Target, a bacterial transcriptional activator domain-containing protein from Gammaproteobacteria: MFAEHLKALDLARDGQWEASHEIVQAHSDSFSSLIHAYLHRVEGDQSNAAYWYRRADEEVCQLSPEAELLSLYERCAQAGI

Starting nanobody, numbered sequentially along the chain: QVQLQESGGGLVQAGSSLRLACAATGSDFSKYIFGWYRQAPGKQRGMVAIIVPEDFTVYADSVKGRFTISRDNAKNTVYLQMNSLKPEDTATYYCHALDTSLYYSSSSEAEYWGQGTQVTVSS

The two are predicted to dock like this:
């Protein structure tokens, strides 16, 4: 999953929302769900974001969108996922 | 408490190189994620490069192969080496730092921004 998670994050970084979303919605693992939650938060869909944070077993992120994306890259790199 | 100071910007011709530096003061930064962001007039601020504590790096596609982020933990300084500069690289460049020990906090004390340094690339 590391390569697919990294690709989804790279697409999100570049503003390619639909392509990033397509990757994460094809998977059910918790980190894909966390990226999925991030995508809905940046588009402003708070209800959908909250659903995906719950699916990831995470609290709703309170950091800026820039900081959240960085945190996702760090977790991806640290855990090899 | 954490302060970031960018330097190294300027006016250069296309094809030139510049090296930006971001000096960080106030704490142990070995667990911080650092990033460079840029904003041109009328555009949204965008990520240029980040470096995580494990020295993993991520670049915007528009700068891959031309820009290199690095860090020197002994000096608490992050660098952006910018080669083969183009007029579209013209922007204010901002240093950003995120404390990974606090980044799940609901407060702004987890992240910090510099004041920015101007890079202008003439054709």
């Amino acid at each position: 999953m590391f390569a697919e998670h990294l690709k989804a994050l790279d697409l999100a970084r570049d503003g390619q929302w639909e392509a990033s979303h397509e990757i994460v919605q094809a998977h059910s693992d918790s980190f894909s769900s966390l990226i999925h939650a991030y995508l809905h938060r940046v588009e402003g869909d708070q209800s959908n974001a909250a659903y995906w944070y719950r699916r990831a077993d995470e609290e709703v992120c309170q950091l800026s969108p820039e900081a959240e994306l960085l945190s996702l890259y760090e977790r991806c790199a640290q855990a090899g996922i | 408490q954490v302060q970031l100071q960018e330097s190294g910007g300027g006016l250069v011709q296309a094809g030139s190189s510049l090296r930006l530096a971001c000096a960080a003061t106030g704490s142990d930064f070995s667990k911080y994620i650092f990033g460079w962001y840029r904003q041109a007039p009328g555009k949204q601020r965008g990520m240029v490069a980040i470096i995580v504590p494990e020295d993993f790096t991520v670049y915007a596609d528009s700068v891959k192969g031309r820009f290199t982020i690095s860090r020197d933990n002994a000096k608490n300084t992050v660098y952006l080496q910018m080669n083969s500069l183009k007029p579209e690289d013209t922007a204010t460049y901002y240093c950003h730092a995120l404390d990974t020990s606090l980044y799940y906090s609901s407060s702004s004390e987890a992240e910090y921004w510099g004041q920015g340094t101007q890079v202008t690339v003439s054709s």

The site was a largely helical face of the target, with hydrophobic A67, L70 and Y73 set among charged R13, E66 and E74. The binder met it with all three CDRs and part of its framework. Structures and binding outcomes alike came from a prediction model, not from measurement. Each variant was compared with the reference, the best design up to that point.

The first variant carried V52→I in CDR2, where valine rested on target E74. The predicted outcome for binding was an improvement, and it became the reference. Isoleucine kept that contact and reached target Y73, so its extra carbon probably filled space beside the ring. Binder E54 also lost its unfavorable proximity to target E74.

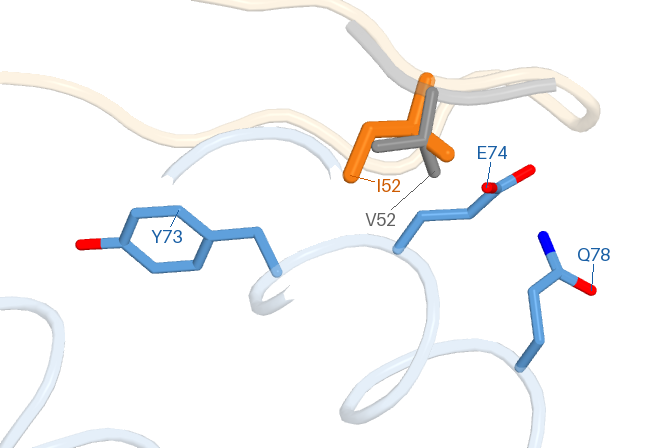
V52→I near target Y73, E74 and Q78, with the old side chain gray, the new one orange and target residues blue. In every panel, a dashed line is a polar contact in that particular model; the text counts only contacts that most of the models share.

V58→R replaced a CDR2 valine that lay against target Y73. The computed binding call was about even, so the reference stood. Arginine kept Y73, reached target L6 and formed a salt bridge with target D10. It also sat near target R13, whose like charge may have offset some of the benefit.

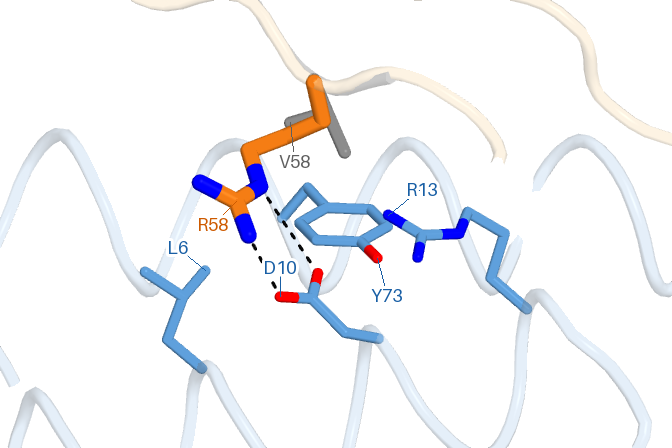
V58→R among target L6, D10, R13 and Y73.

T57→K and L98→F were made together. T57 in CDR2 had no stable contact, while L98 in CDR3 sat on target A67 and L70. With both, the binder was expected to bind far less tightly. The model could not place it confidently. A rigid ring may have been too bulky at 98, though the lysine could also have contributed.

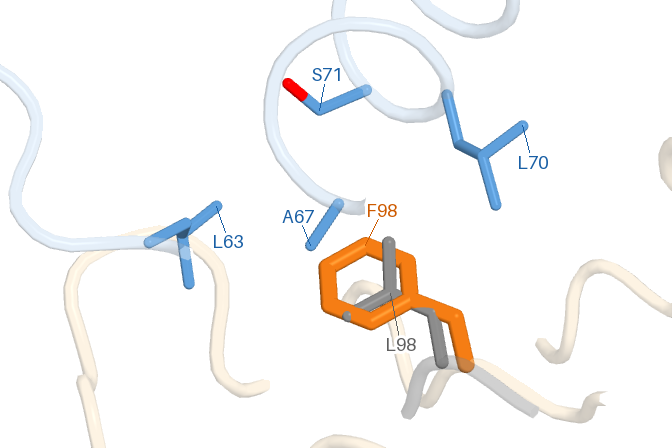
L98→F beside target L63, A67, L70 and S71.

H96→I and L98→N altered two CDR3 residues, a histidine that grazed target L70 and the leucine on target A67 and L70. Predicted binding went down sharply, and no reliable complex emerged. Polar asparagine would be a poor partner for that hydrophobic patch, but its effect was not separated from the isoleucine's.

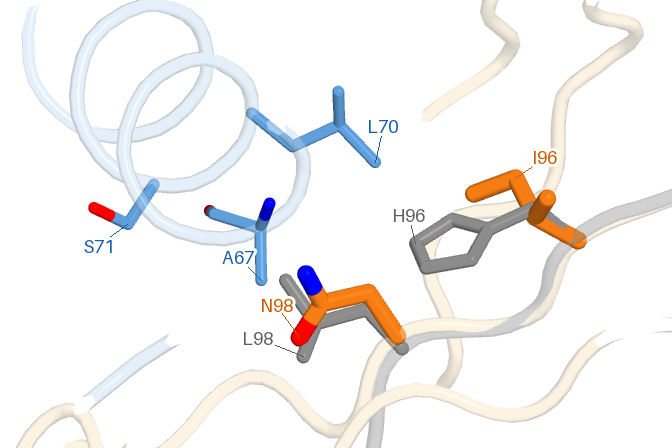
H96→I and L98→N overlaid on the earlier pose, near target A67, L70 and S71.

L98→R changed the same leucine alone. It was predicted to impair binding severely, again leaving the binder's position uncertain. With aromatic, polar and charged replacements all in losing variants, the patch seemed to call for a moderately sized aliphatic side chain.

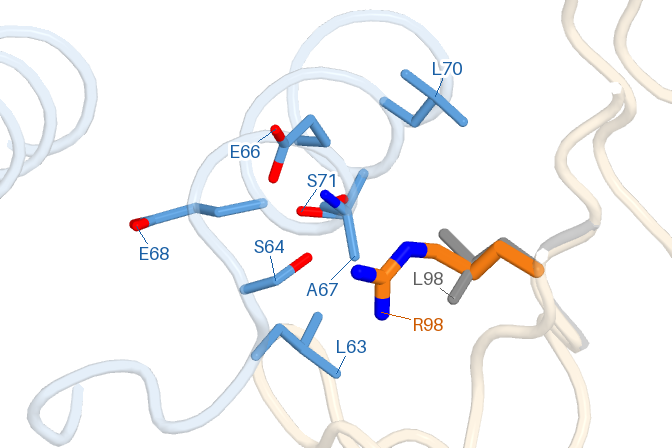
L98→R overlaid on the earlier pose, near target L63, E66, A67 and L70.

S106→P and S107→A replaced CDR3 serines that brushed target Q62 and L63, respectively. The modelled outcome was an improvement, and both were kept. A107 settled on target L63 and made a backbone-to-backbone hydrogen bond with Q62, while binder Y104 gained a hydrogen bond to target E58. Proline added no contact but may have stiffened the loop in a useful shape.

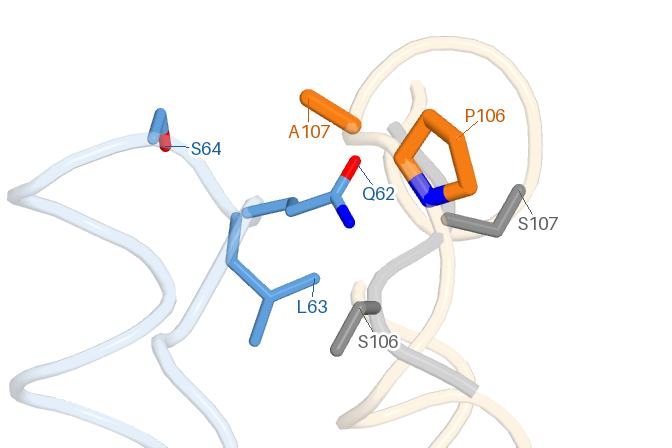
S106→P and S107→A near target Q62, L63 and S64, with the old binder overlaid on the new pose.

V58→R was then applied to this reference, where the valine still touched target Y73. The computed call was a gain, and the arginine was carried forward. It again met target L6 and Y73 and paired with D10, close to R13. These were the same contacts as before, so they did not explain the different outcome.

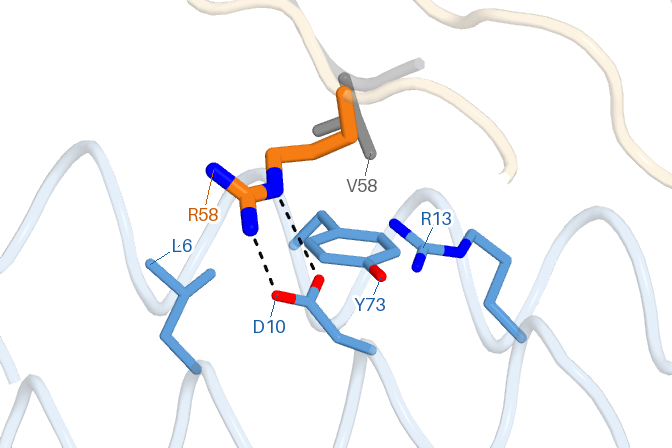
V58→R with target L6, D10, R13 and Y73.

Y103→T and P106→A came next, both in CDR3. Y103 lay on target S71 and E74 and hydrogen-bonded to the latter, while P106 skimmed target Q62. The binder was expected to bind much less tightly. Neither new residue held a contact, and the loop's hydrogen bonds to target E58 and Q62 disappeared. Losing the ring, the proline or both may have loosened CDR3.

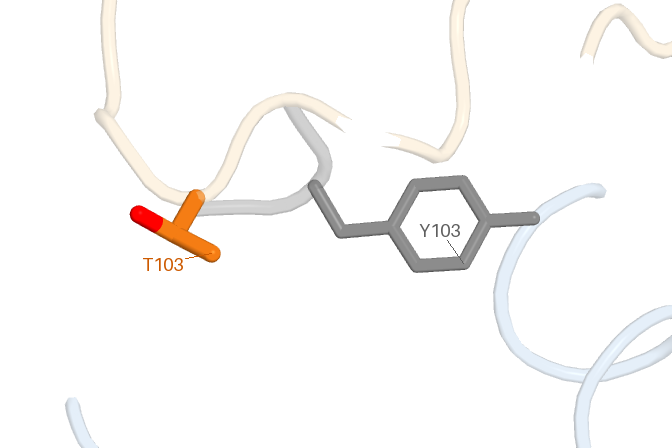
Y103→T, with the old binder overlaid on the new pose and no target residue near enough to draw.

R58→T, Y103→S and S105→D replaced the arginine paired with target D10, the tyrosine on target S71 and E74, and a serine at the edge of target Q62 and L63. Modelled binding fell steeply, with no dependable placement of the binder. Threonine could not supply the salt bridge, and aspartate added negative charge near an acidic surface, but no single cause could be assigned.

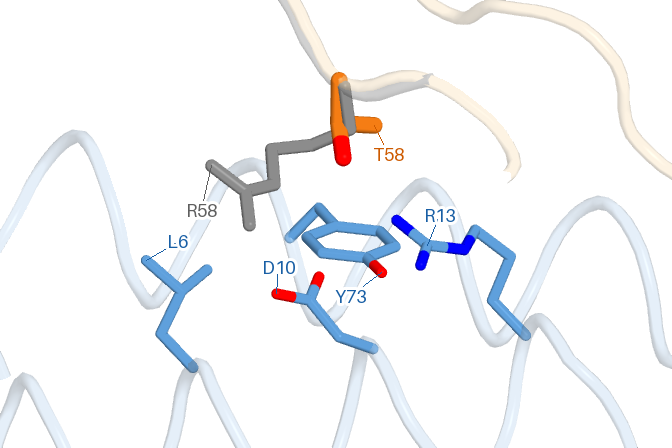
R58→T overlaid on the earlier pose, near target L6, D10, R13 and Y73.

I33→H, Y103→H and A107→Q were combined. I33 in CDR1 covered target L70 and E74, Y103 met target S71 and E74, and A107 engaged target Q62 and L63. The set was predicted to impair binding. H33 kept its contacts and added a hydrogen bond to target E74, but H103 and Q107 hardly reached the target. The weaker CDR3 contacts apparently outweighed the new bond.

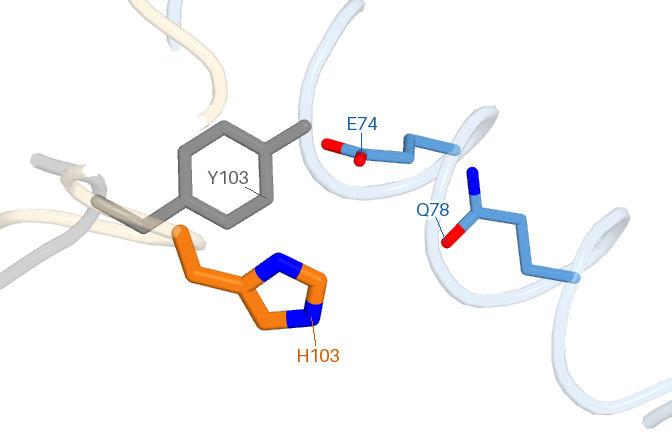
Y103→H near target E74 and Q78, with the old binder overlaid on the new pose.

Y103→V and S105→A changed the tyrosine on target S71 and E74 and the serine bordering target Q62 and L63. The predicted outcome was a decline. V103 lay on target L63 instead, and binder A107 lost its hold on that leucine and on Q62. Binder T100 moved onto target S71 and E74, suggesting a rearranged loop that fitted less well overall.

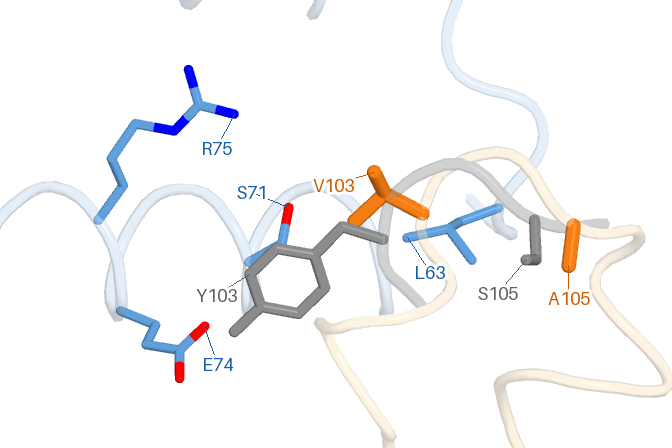
Y103→V and S105→A near target L63, S71, E74 and R75.

I33→V shortened the residue over target L70 and E74, and T100→V replaced a CDR3 threonine with no lasting contact. The computed call was a gain, giving a new reference. V33 retained target L70 and V100 took up E74, while binder Y103 left E74 for target C61 and R75. Exchanging threonine's hydroxyl for a methyl may have suited the carbon stem of E74, though neither change was tried alone.

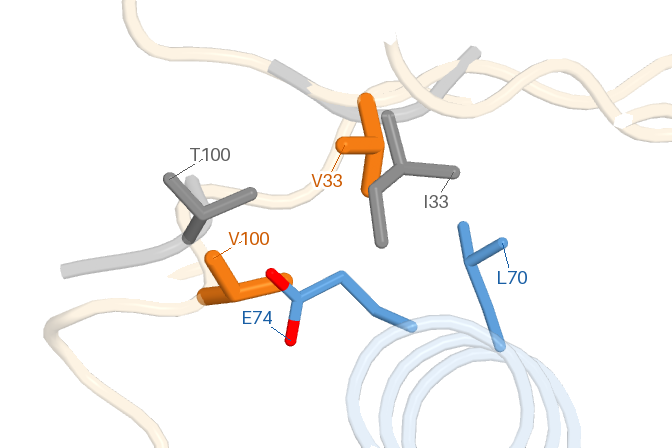
I33→V and T100→V beside target L70 and E74.

F34→V altered a CDR1 residue that only grazed target L70. With it, the binder was expected to bind far less tightly. Valine made no stable contact, and in CDR2, I52 lost target L70 and F56 lost target Y73. This position usually faces a nanobody's core, so the ring probably supported the neighboring loop from within.

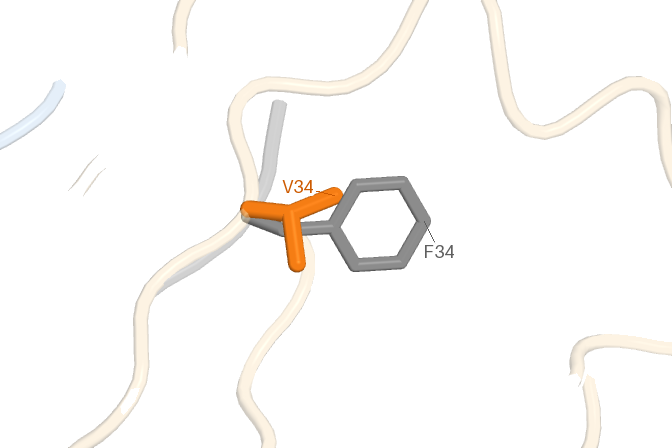
F34→V, with no target residue near enough to draw.

I52→L, Y103→R and S105→T were made together. I52 now spanned target L70, Y73 and E74, Y103 touched target C61, S71 and R75, and S105 remained at the rim. Predicted binding went down markedly. L52 kept only target E74, R103 approached the like-charged target R75, and T105 stayed peripheral. Poorer hydrophobic packing and charge repulsion were both plausible causes.

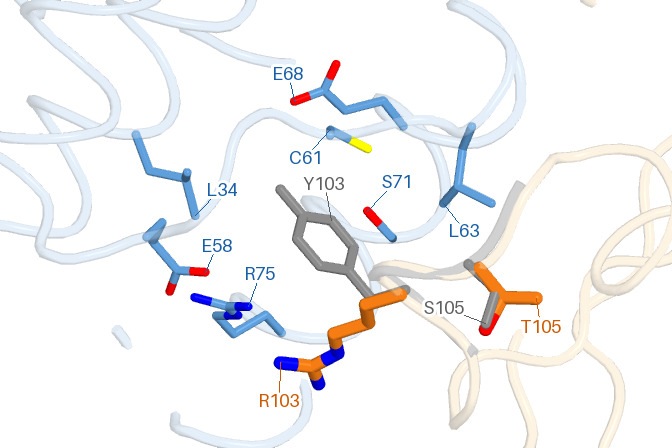
Y103→R and S105→T near target E58, C61, L63, S71 and R75.

F34→L and I50→M changed the phenylalanine just touching target L70 and a CDR2 isoleucine on target L70 and Y73. The pair was predicted to impair binding heavily. M50 kept both contacts, but binder I52 lost both of those residues and F56 lost Y73. The resemblance to F34→V pointed to the missing ring, although methionine could not be cleared.

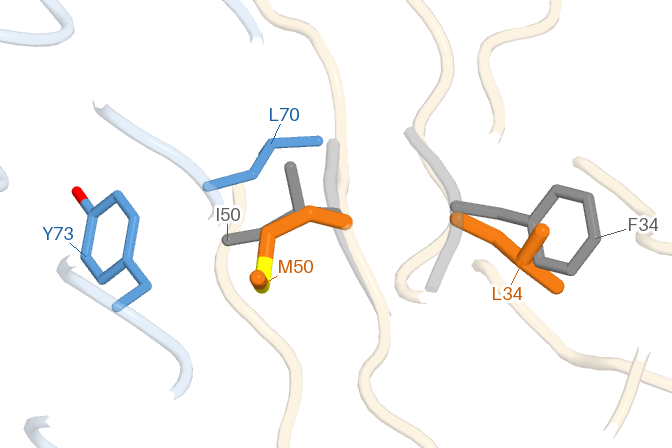
I50→M and F34→L beside target L70 and Y73.

P53→S replaced a CDR2 proline that brushed target Q78, and Y104→G removed a tyrosine that hydrogen-bonded to target E58 and leaned on E59. The modelled outcome was an improvement, and both were retained. Neither new residue made much contact, but binder Y103 regained its hydrogen bond to target E74, and A107 regained its own to target Q62. Glycine's flexibility may have let CDR3 settle better.

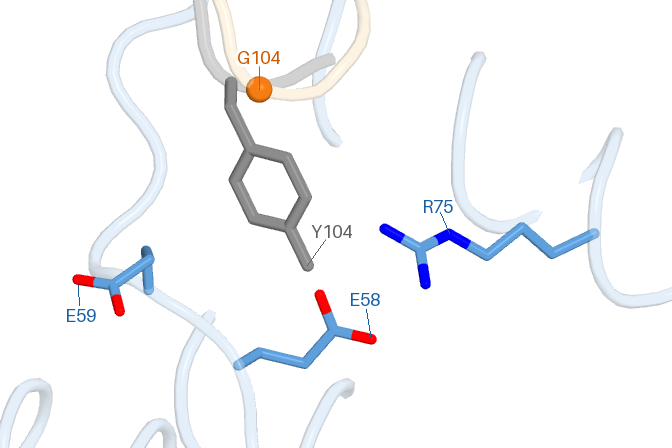
Y104→G near target E58, E59 and R75.

Y59→F, H96→L and Y103→D were applied together. Y59 in CDR2 bonded through its backbone to target R13, H96 touched target A67, and Y103 lay across target S71, E74 and R75. The computed call was a gain, and all were kept. F59 preserved the backbone bond, and L96 covered both target A67 and L70, plausibly a better match for that hydrophobic patch. D103 held no contact, so the tyrosine was dispensable in this setting, despite the earlier losses in variants that replaced it.

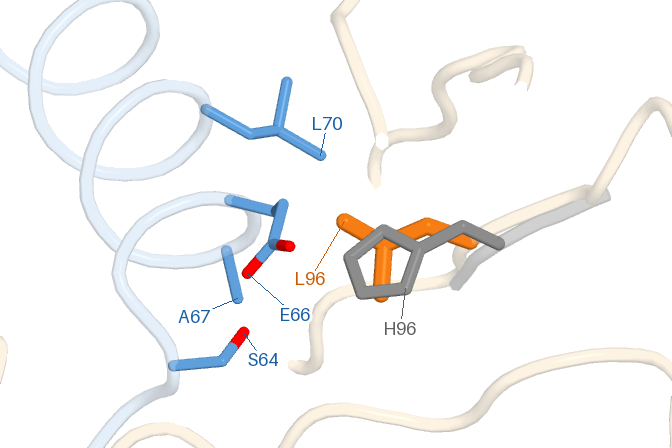
H96→L near target S64, E66, A67 and L70.

This was the best design overall, with a confidently modelled interface and far better predicted binding than the start: QVQLQESGGGLVQAGSSLRLACAATGSDFSKYVFGWYRQAPGKQRGMVAIIISEDFTRFADSVKGRFTISRDNAKNTVYLQMNSLKPEDTATYYCLALDVSLDGSPASEAEYWGQGTQVTVSS

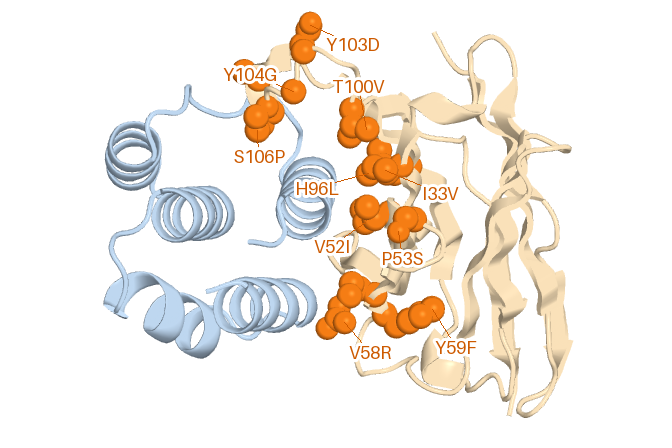
The final complex, with the target pale blue, the binder pale orange and side chains that differ from the start as orange spheres.

Overall, the predictions favored hydrophobic cover of target A67, L70, Y73 and the stem of E74. That came from binder V33, M47, I50, I52, F56, L96, L98 and V100, with the clearest single-change evidence for isoleucine at 52 and leucine at 98. Around it, binder R45 paired with target E66, D61 with target R13, and R58 with target D10, though that last pair helped in only one background. Binder E109 and E111 hydrogen-bonded to target S71 and S64, respectively.

The predictions argued against charge at binder position 98, and less directly against a ring or polar group there. They also disfavored shrinking F34, despite its slight contact with the target. Positions 103 to 107 seemed to matter through the shape of CDR3 as a whole, so changes there were best judged together with their neighbors.